Biochemist: How does a binder cover exposed hydrophobic side chains while also satisfying the charged and polar groups among them? That is the problem at this site on a nuclear transport factor 2 family protein from Flavobacterium.

The target is: MKKIALVFICCITLVLNAQEDKAIERDIKATITTFFEGLHTADTLKIQLVCSDDIIIQSVIKPQGENQFKRIVTSKEMFYELINAIPKDAEIEERLLDYKIQVDGGMAHVWTPYEFYMRNELVHTGVNSFQLFKSNKGWKIIYLLDTRHKIELQ

The starting minibinder, of 83 residues, is: RRRRIRISIELEEDDDGNEYIVVTVVIDDDVDDDDLEEAIDVVLFFASLFFDDNDTVTVNIYSDDDDDDDEKVIVVEIYYERR

Computed backbone of the complex, before any changes:
Amino acid sequence: MKKIALVFICCITLVLNAQEDKAIERDIKATITTFFEGLHTADTLKIQLVCSDDIIIQSVIKPQGENQFKRIVTSKEMFYELINAIPKDAEIEERLLDYKIQVDGGMAHVWTPYEFYMRNELVHTGVNSFQLFKSNKGWKIIYLLDTRHKIELQ
Amino acid sequence: RRRRIRISIELEEDDDGNEYIVVTVVIDDDVDDDDLEEAIDVVLFFASLFFDDNDTVTVNIYSDDDDDDDEKVIVVEIYYERR
């Protein structure tokens, strides 16, 4: 009786932990989904809801005709101003191809390969690297580093 | 200390019917040269969303020295022609 009850209690604990891990990953995905919904609609208020006040935004590119990578440092103010300035008829859409999520307590990392479209035409590809922090108001993006690869023709 | 940055993007058409992009950046006049160069890099990086590697691209960058002494206006004109 006691040995059977112990095994049953251990099995219940393992199932409850697996359910909590799935819920945490769903919450992290929801944060990132909200970020891109804001991007796609040029809604900087929506983006700010899921970003920390001190978010760091950078990009790594290889400029055409150059052999070296260049790092673009985008201030938060520039980022929001540029998004707000997107022409409404641009119809931008970043499509995430995968989510590779790692969580340790109140810290998370998400690796998202992506395709970027304008008016349903592929413009570039890359990967997003998100760092997130669990605040009292939910998961917040604190660092976004991405790559951009132009579509090579010929 | 605090920088105020305002950005507008307009799609324009020249007299020949060629489309081009005008990015207007208004920033505080006390922004140093390194921060200004960084801002221009970000504008060019963002504007590259609107053209691809097959386009012939010409970029004109100039400042408006005639107006507000407290602010610097930088205009980035981006001309592209599809091949």

Structural biologist: Every structure and binding effect we discuss is computed rather than measured. Each variant is made from, and compared with, the best design so far, the incumbent.

Biochemist: Binder Asp52 grazes target Lys150. Does lysine in its place give the target a stronger partner?

Structural biologist: No, about an equivalent one by prediction, so the incumbent stays. The lysine forms a salt bridge with target Glu121, but lost backbone hydrogen bonds to target Lys150 may offset that.

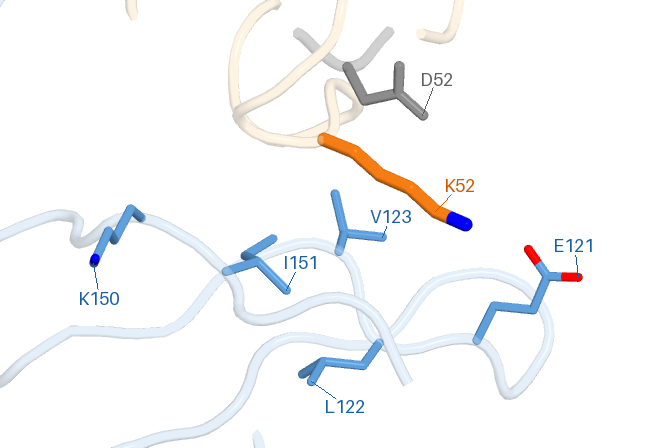
Lysine (orange) in place of Asp52 (gray), with target residues including Glu121 and Lys150 in blue. Only one of the repeated predictions is pictured each time, with dashes for its possible hydrogen bonds; the text follows the consensus of the predictions, so the two can differ.

Biochemist: True or false: tyrosine in place of Ile5, arginine in place of Ile7 and asparagine in place of Val42 cost binding. All three original residues touch target Met78.

Structural biologist: True, predicted binding falls. Arg7 pairs with target Glu81 and Asn42 hydrogen-bonds to target Thr74, but Tyr5 leaves the methionine. Poorer hydrophobic cover may outweigh the polar gains.

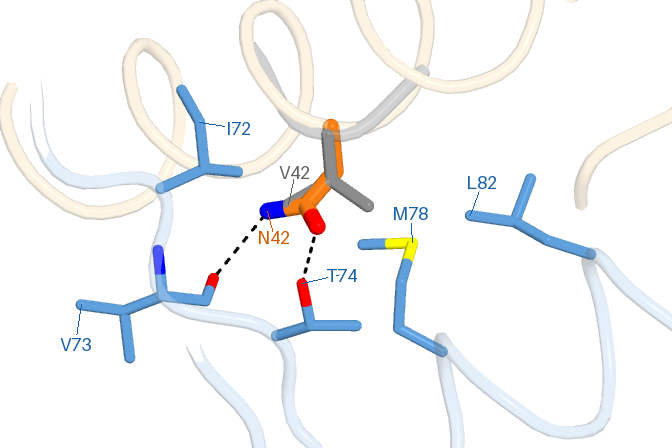
Asparagine in place of Val42, beside target Val73, Thr74 and Met78.

Biochemist: Predict the consequence of asparagine in place of Phe45 and glutamate in place of both Leu49 and Asp53. Their present target partners include Ile61, Phe116 and Lys150, respectively.

Structural biologist: Probably weaker engagement, with no reliable placement on the target. Removing two hydrophobic side chains while adding charge may be too much, but no single mutation can be blamed.

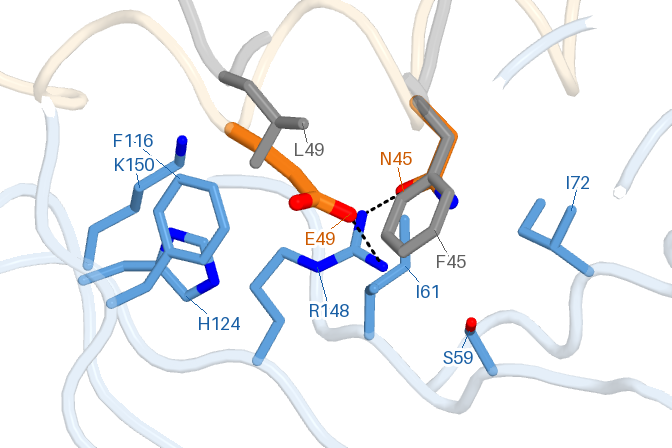
Asparagine in place of Phe45 and glutamate in place of Leu49, near target Ile61, Phe116 and Arg148.

Biochemist: Say we put only arginine in place of Ile7, which lies against target Met78, Glu81 and Leu82. Gain, loss or no real change?

Structural biologist: A large predicted loss, with no dependable binding geometry. A long, charged side chain probably suits this largely hydrophobic patch poorly. Why it fares less badly alongside the earlier mutations is unclear.

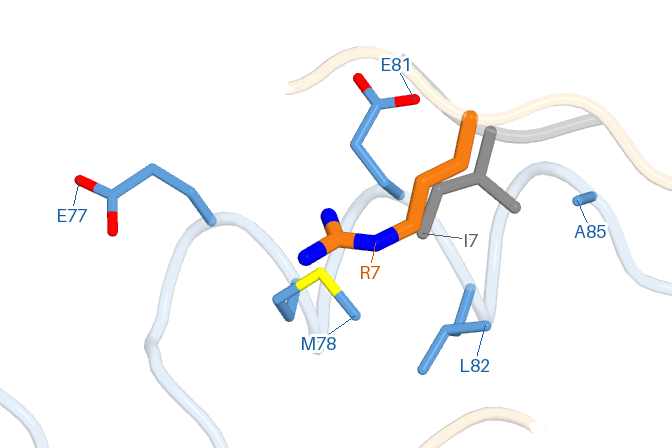
Arginine in place of Ile7, overlaid on the earlier design's pose, near target Met78, Glu81 and Leu82.

Biochemist: Do leucine in place of Ile5, lysine in place of Glu38 and proline in place of Phe51 make a stronger partner? On the target, the originals respectively touch Met78, graze Val73 and make a backbone hydrogen bond to Lys150.

Structural biologist: No, a far weaker one is predicted, and its position is uncertain. Proline may distort the loop, though its effect is not isolated.

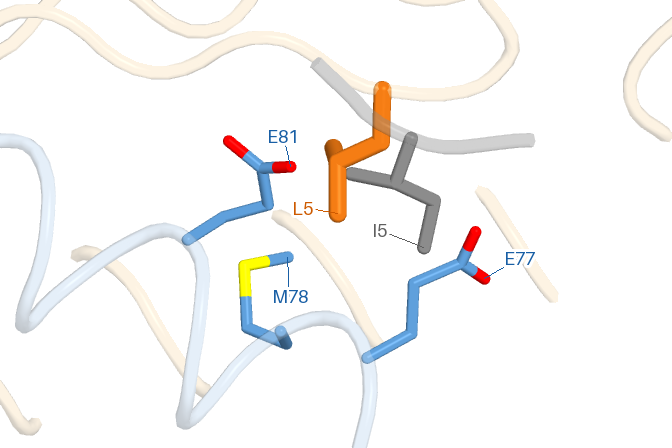
Leucine in place of Ile5, near target Glu77, Met78 and Glu81.

Biochemist: True or false: glutamine in place of Val42, asparagine in place of Leu49 and lysine in place of Tyr79 cost binding. The valine meets target Thr74 and Met78, the leucine meets target Phe116 and Arg148, and the tyrosine has no stable contact.

Structural biologist: False; predicted binding improves, and this becomes the incumbent. Gln42 keeps the packing and hydrogen-bonds to target Thr74 and the Val73 backbone. Asn49 hydrogen-bonds to target His124 and Arg148, while Lys79 stays uninvolved. The amides plausibly satisfy polar groups that hydrocarbon side chains cannot.

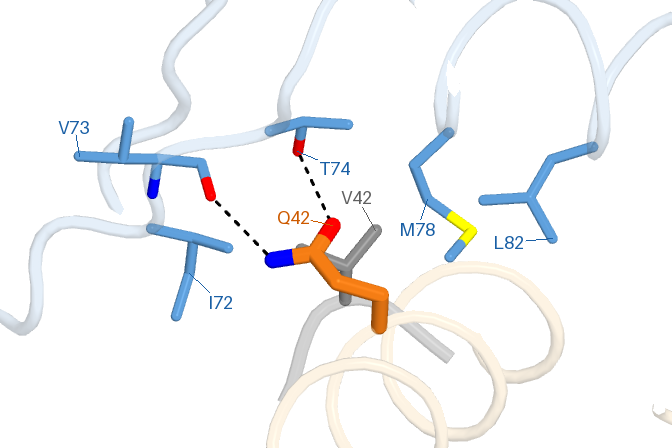
Glutamine in place of Val42, beside target Val73, Thr74 and Met78.

Biochemist: Predict the consequence of valine in place of Ile7, methionine in place of Ile9 and asparagine in place of Phe45. Both isoleucines touch target Ala85; the phenylalanine rests against target Ser59, Ile61, Ile72 and Arg148.

Structural biologist: Probably stronger engagement, and all three carry forward. Val7 and Met9 both cover target Leu82 and Ala85, while Asn45 hydrogen-bonds to target Ser59 and Arg148. Either the repacking or the bonds could be responsible. Evidently this asparagine is tolerable, despite its part in an earlier loss.

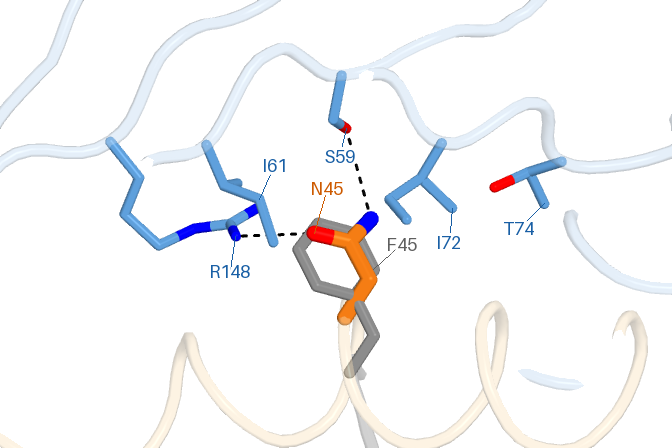
Asparagine in place of Phe45, among target Ser59, Ile72 and Arg148.

Biochemist: Say we put tyrosine in place of Leu11, which contacts target Pro87, Asp89 and Ala90. Gain, loss or no real change?

Structural biologist: A predicted gain, giving a new incumbent. The tyrosine lies against target Asp89 and Arg119 and hydrogen-bonds to the latter. A ring with a polar tip seems to suit this charged patch.

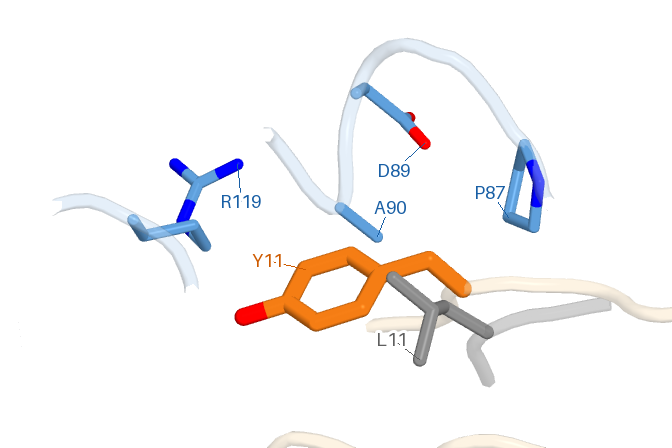
Tyrosine in place of Leu11, near target Pro87, Asp89 and Arg119.

Biochemist: Do valine in place of Ala39, lysine in place of Asp52 and phenylalanine in place of Tyr80 make a stronger partner? The originals respectively brush target Met78, brush target Val123 and lean on target Met118.

Structural biologist: No, a roughly equivalent one in the models, so none is kept. Lys52 again pairs with target Glu121 without evident benefit. Phe80 preserves the methionine contact, which probably needs only the ring.

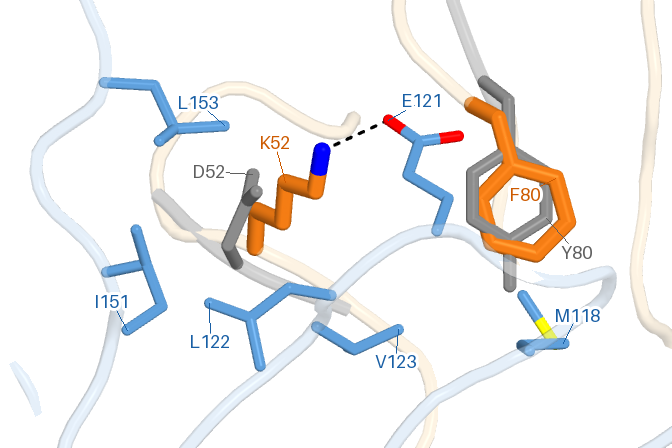
Lysine in place of Asp52 and phenylalanine in place of Tyr80, near target Met118, Glu121 and Val123.

Biochemist: True or false: lysine in place of Arg6, leucine in place of Phe50 and asparagine in place of Asp69 cost binding. Only the phenylalanine steadily touches the target, at Ile86 and Phe116.

Structural biologist: True, and the predicted loss is large. Leu50 meets target Phe116 and Met118 but loses Ile86, making it the likeliest cause. Lys6 merely grazes the target, and Asn69 has no stable contact.

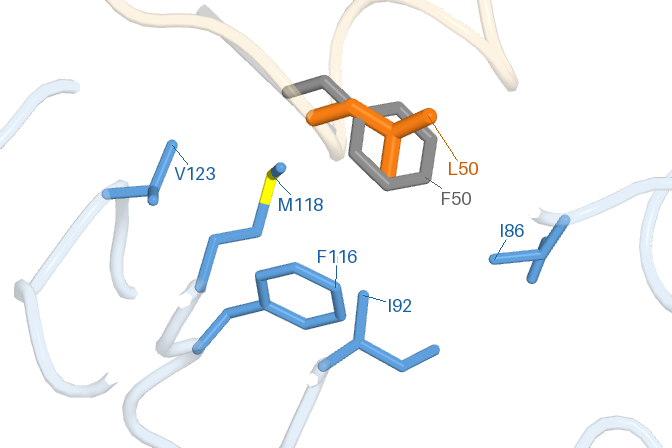
Leucine in place of Phe50, near target Ile86, Phe116 and Met118.

Biochemist: Predict the consequence of leucine in place of that same Phe50 alone.

Structural biologist: Probably far weaker engagement, so this mutation suffices. The leucine again misses target Ile86, suggesting that the larger, flat ring is needed to span from there to target Phe116.

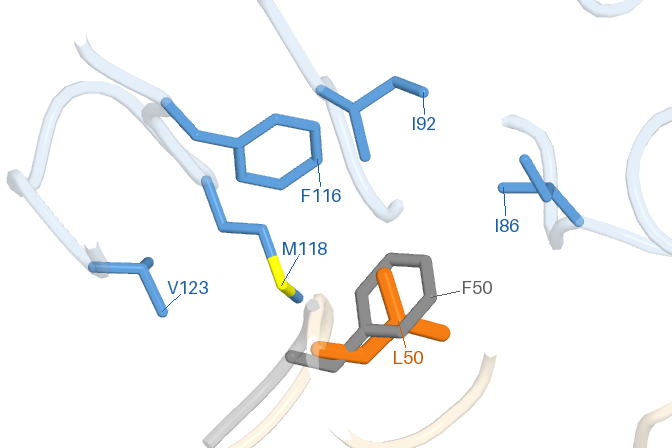
Leucine in place of Phe50, with target Ile86, Ile92 and Phe116.

Biochemist: Say we put leucine in place of Val57, glutamate in place of Asp64 and asparagine in place of Asp69, all without steady target partners. Gain, loss or no real change?

Structural biologist: A predicted loss. The replacements have no partners either. Binder Tyr11 loses its hold on target Arg119, but the contacts do not explain why.

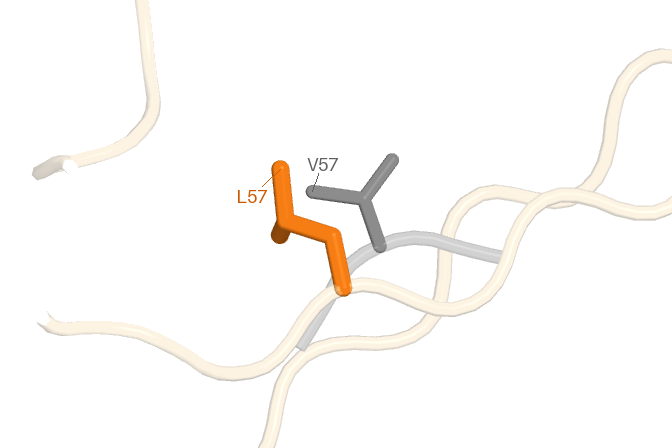
Leucine in place of Val57, with no target residue close enough to draw.

Biochemist: Do lysine in place of both Arg4 and Glu10, and aspartate in place of Asn54, make a stronger partner? On the target, the originals respectively form a salt bridge with Glu77, graze Pro87 and touch Leu153.

Structural biologist: No, a far weaker one is expected. Lys10 still grazes the proline, but Lys4 and Asp54 lose their contacts, which may loosen both loops.

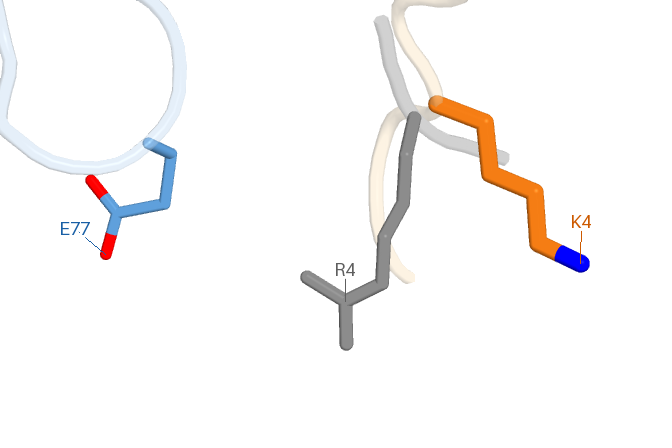
Lysine in place of Arg4, near target Glu77.

Biochemist: True or false: lysine in place of Ser8, aspartate in place of Glu37 and serine in place of Asn49 cost binding. The first two make little or no contact; the asparagine nestles against target His124 and Arg148, hydrogen-bonding to both.

Structural biologist: True, modelled binding drops. Ser49 keeps a bond to the arginine and a backbone bond to the histidine, but loses the packing and the side-chain bond to the histidine. Serine may be too short, though the other mutations could contribute.

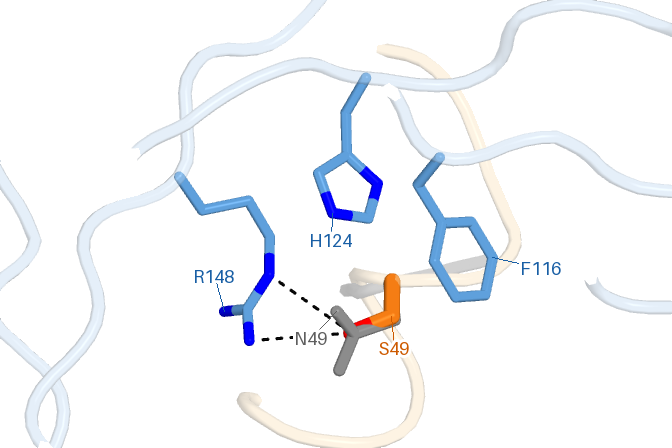
Serine in place of Asn49, beside target Phe116, His124 and Arg148.

Biochemist: Predict the consequence of methionine in place of Ile5, tryptophan in place of Asn45 and leucine in place of Phe46. On the target, the first touches Glu77 and Met78, the second bonds to Ser59 and Arg148, and the third covers Leu82 and Ile86.

Structural biologist: Probably far weaker engagement, with no trustworthy arrangement of the complex. Tryptophan may crowd its site, or leucine may leave a gap.

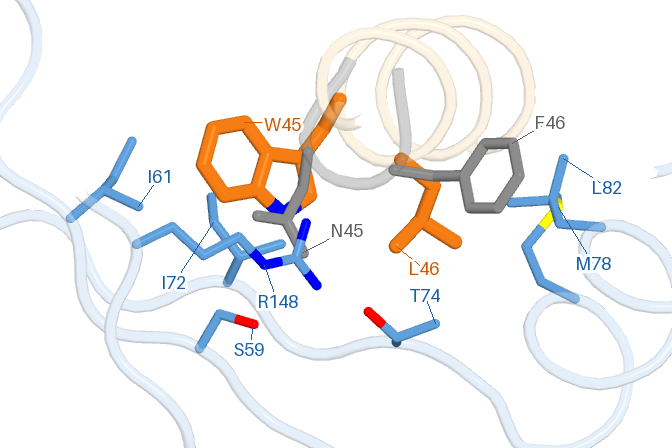
Tryptophan in place of Asn45 and leucine in place of Phe46, near target Ser59, Leu82 and Arg148.

Biochemist: Say we put leucine in place of Arg4, the partner of target Glu77. Gain, loss or no real change?

Structural biologist: A predicted loss. Leu4 settles against target Glu77, Met78 and Glu81, but the salt bridge goes, as does the packing by binder Ile5. Since lysine also misses that bridge, arginine's reach and shape may matter beyond its charge.

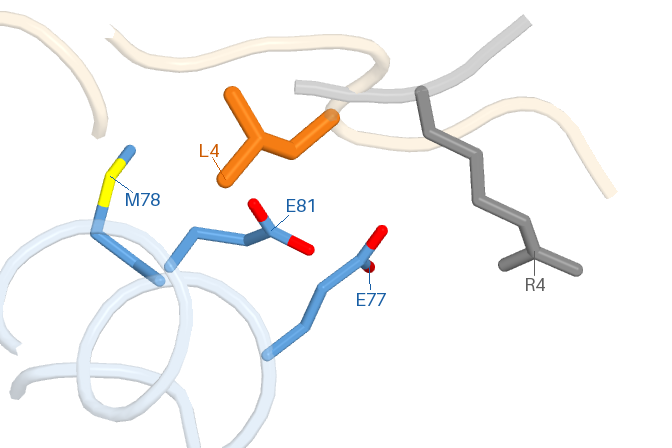
Leucine in place of Arg4, near target Glu77, Met78 and Glu81.

Biochemist: Which design comes out best overall?

Structural biologist: The variant that adds Tyr11 to Val7, Met9, Gln42, Asn45, Asn49 and Lys79. It is predicted to bind far better than the start, with a confidently modelled interface.

Its sequence is: RRRRIRVSMEYEEDDDGNEYIVVTVVIDDDVDDDDLEEAIDQVLNFASNFFDDNDTVTVNIYSDDDDDDDEKVIVVEIKYERR

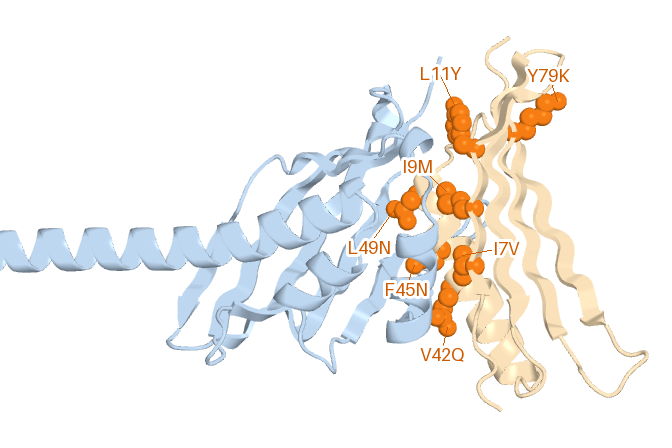
The final complex, target pale blue and binder pale orange, with side chains that differ from the start as orange spheres.

Biochemist: So what does this target want from a binder?

Structural biologist: The predictions favor hydrophobic cover bordered by well-fitted polar groups. Nonpolar residues at binder positions 5, 7 and 9 follow the target from Met78 to Pro87. On the binder's helix, Phe46 and Phe50 cover target Leu82, Ile86 and Phe116, with the clearer evidence for Phe50. Amides at binder positions 42, 45 and 49, favored only in combinations, hydrogen-bond to the target's Ser75 backbone, Ser59, His124 and Arg148. Binder Tyr11 engages target Arg119, and binder Arg4 pairs with target Glu77.

The predictions disfavor arginine at binder position 7 and leucine at 4 or 50. Less certainly, because they come with other mutations, tryptophan at 45, glutamate or serine at 49 and proline at 51 are also worth avoiding.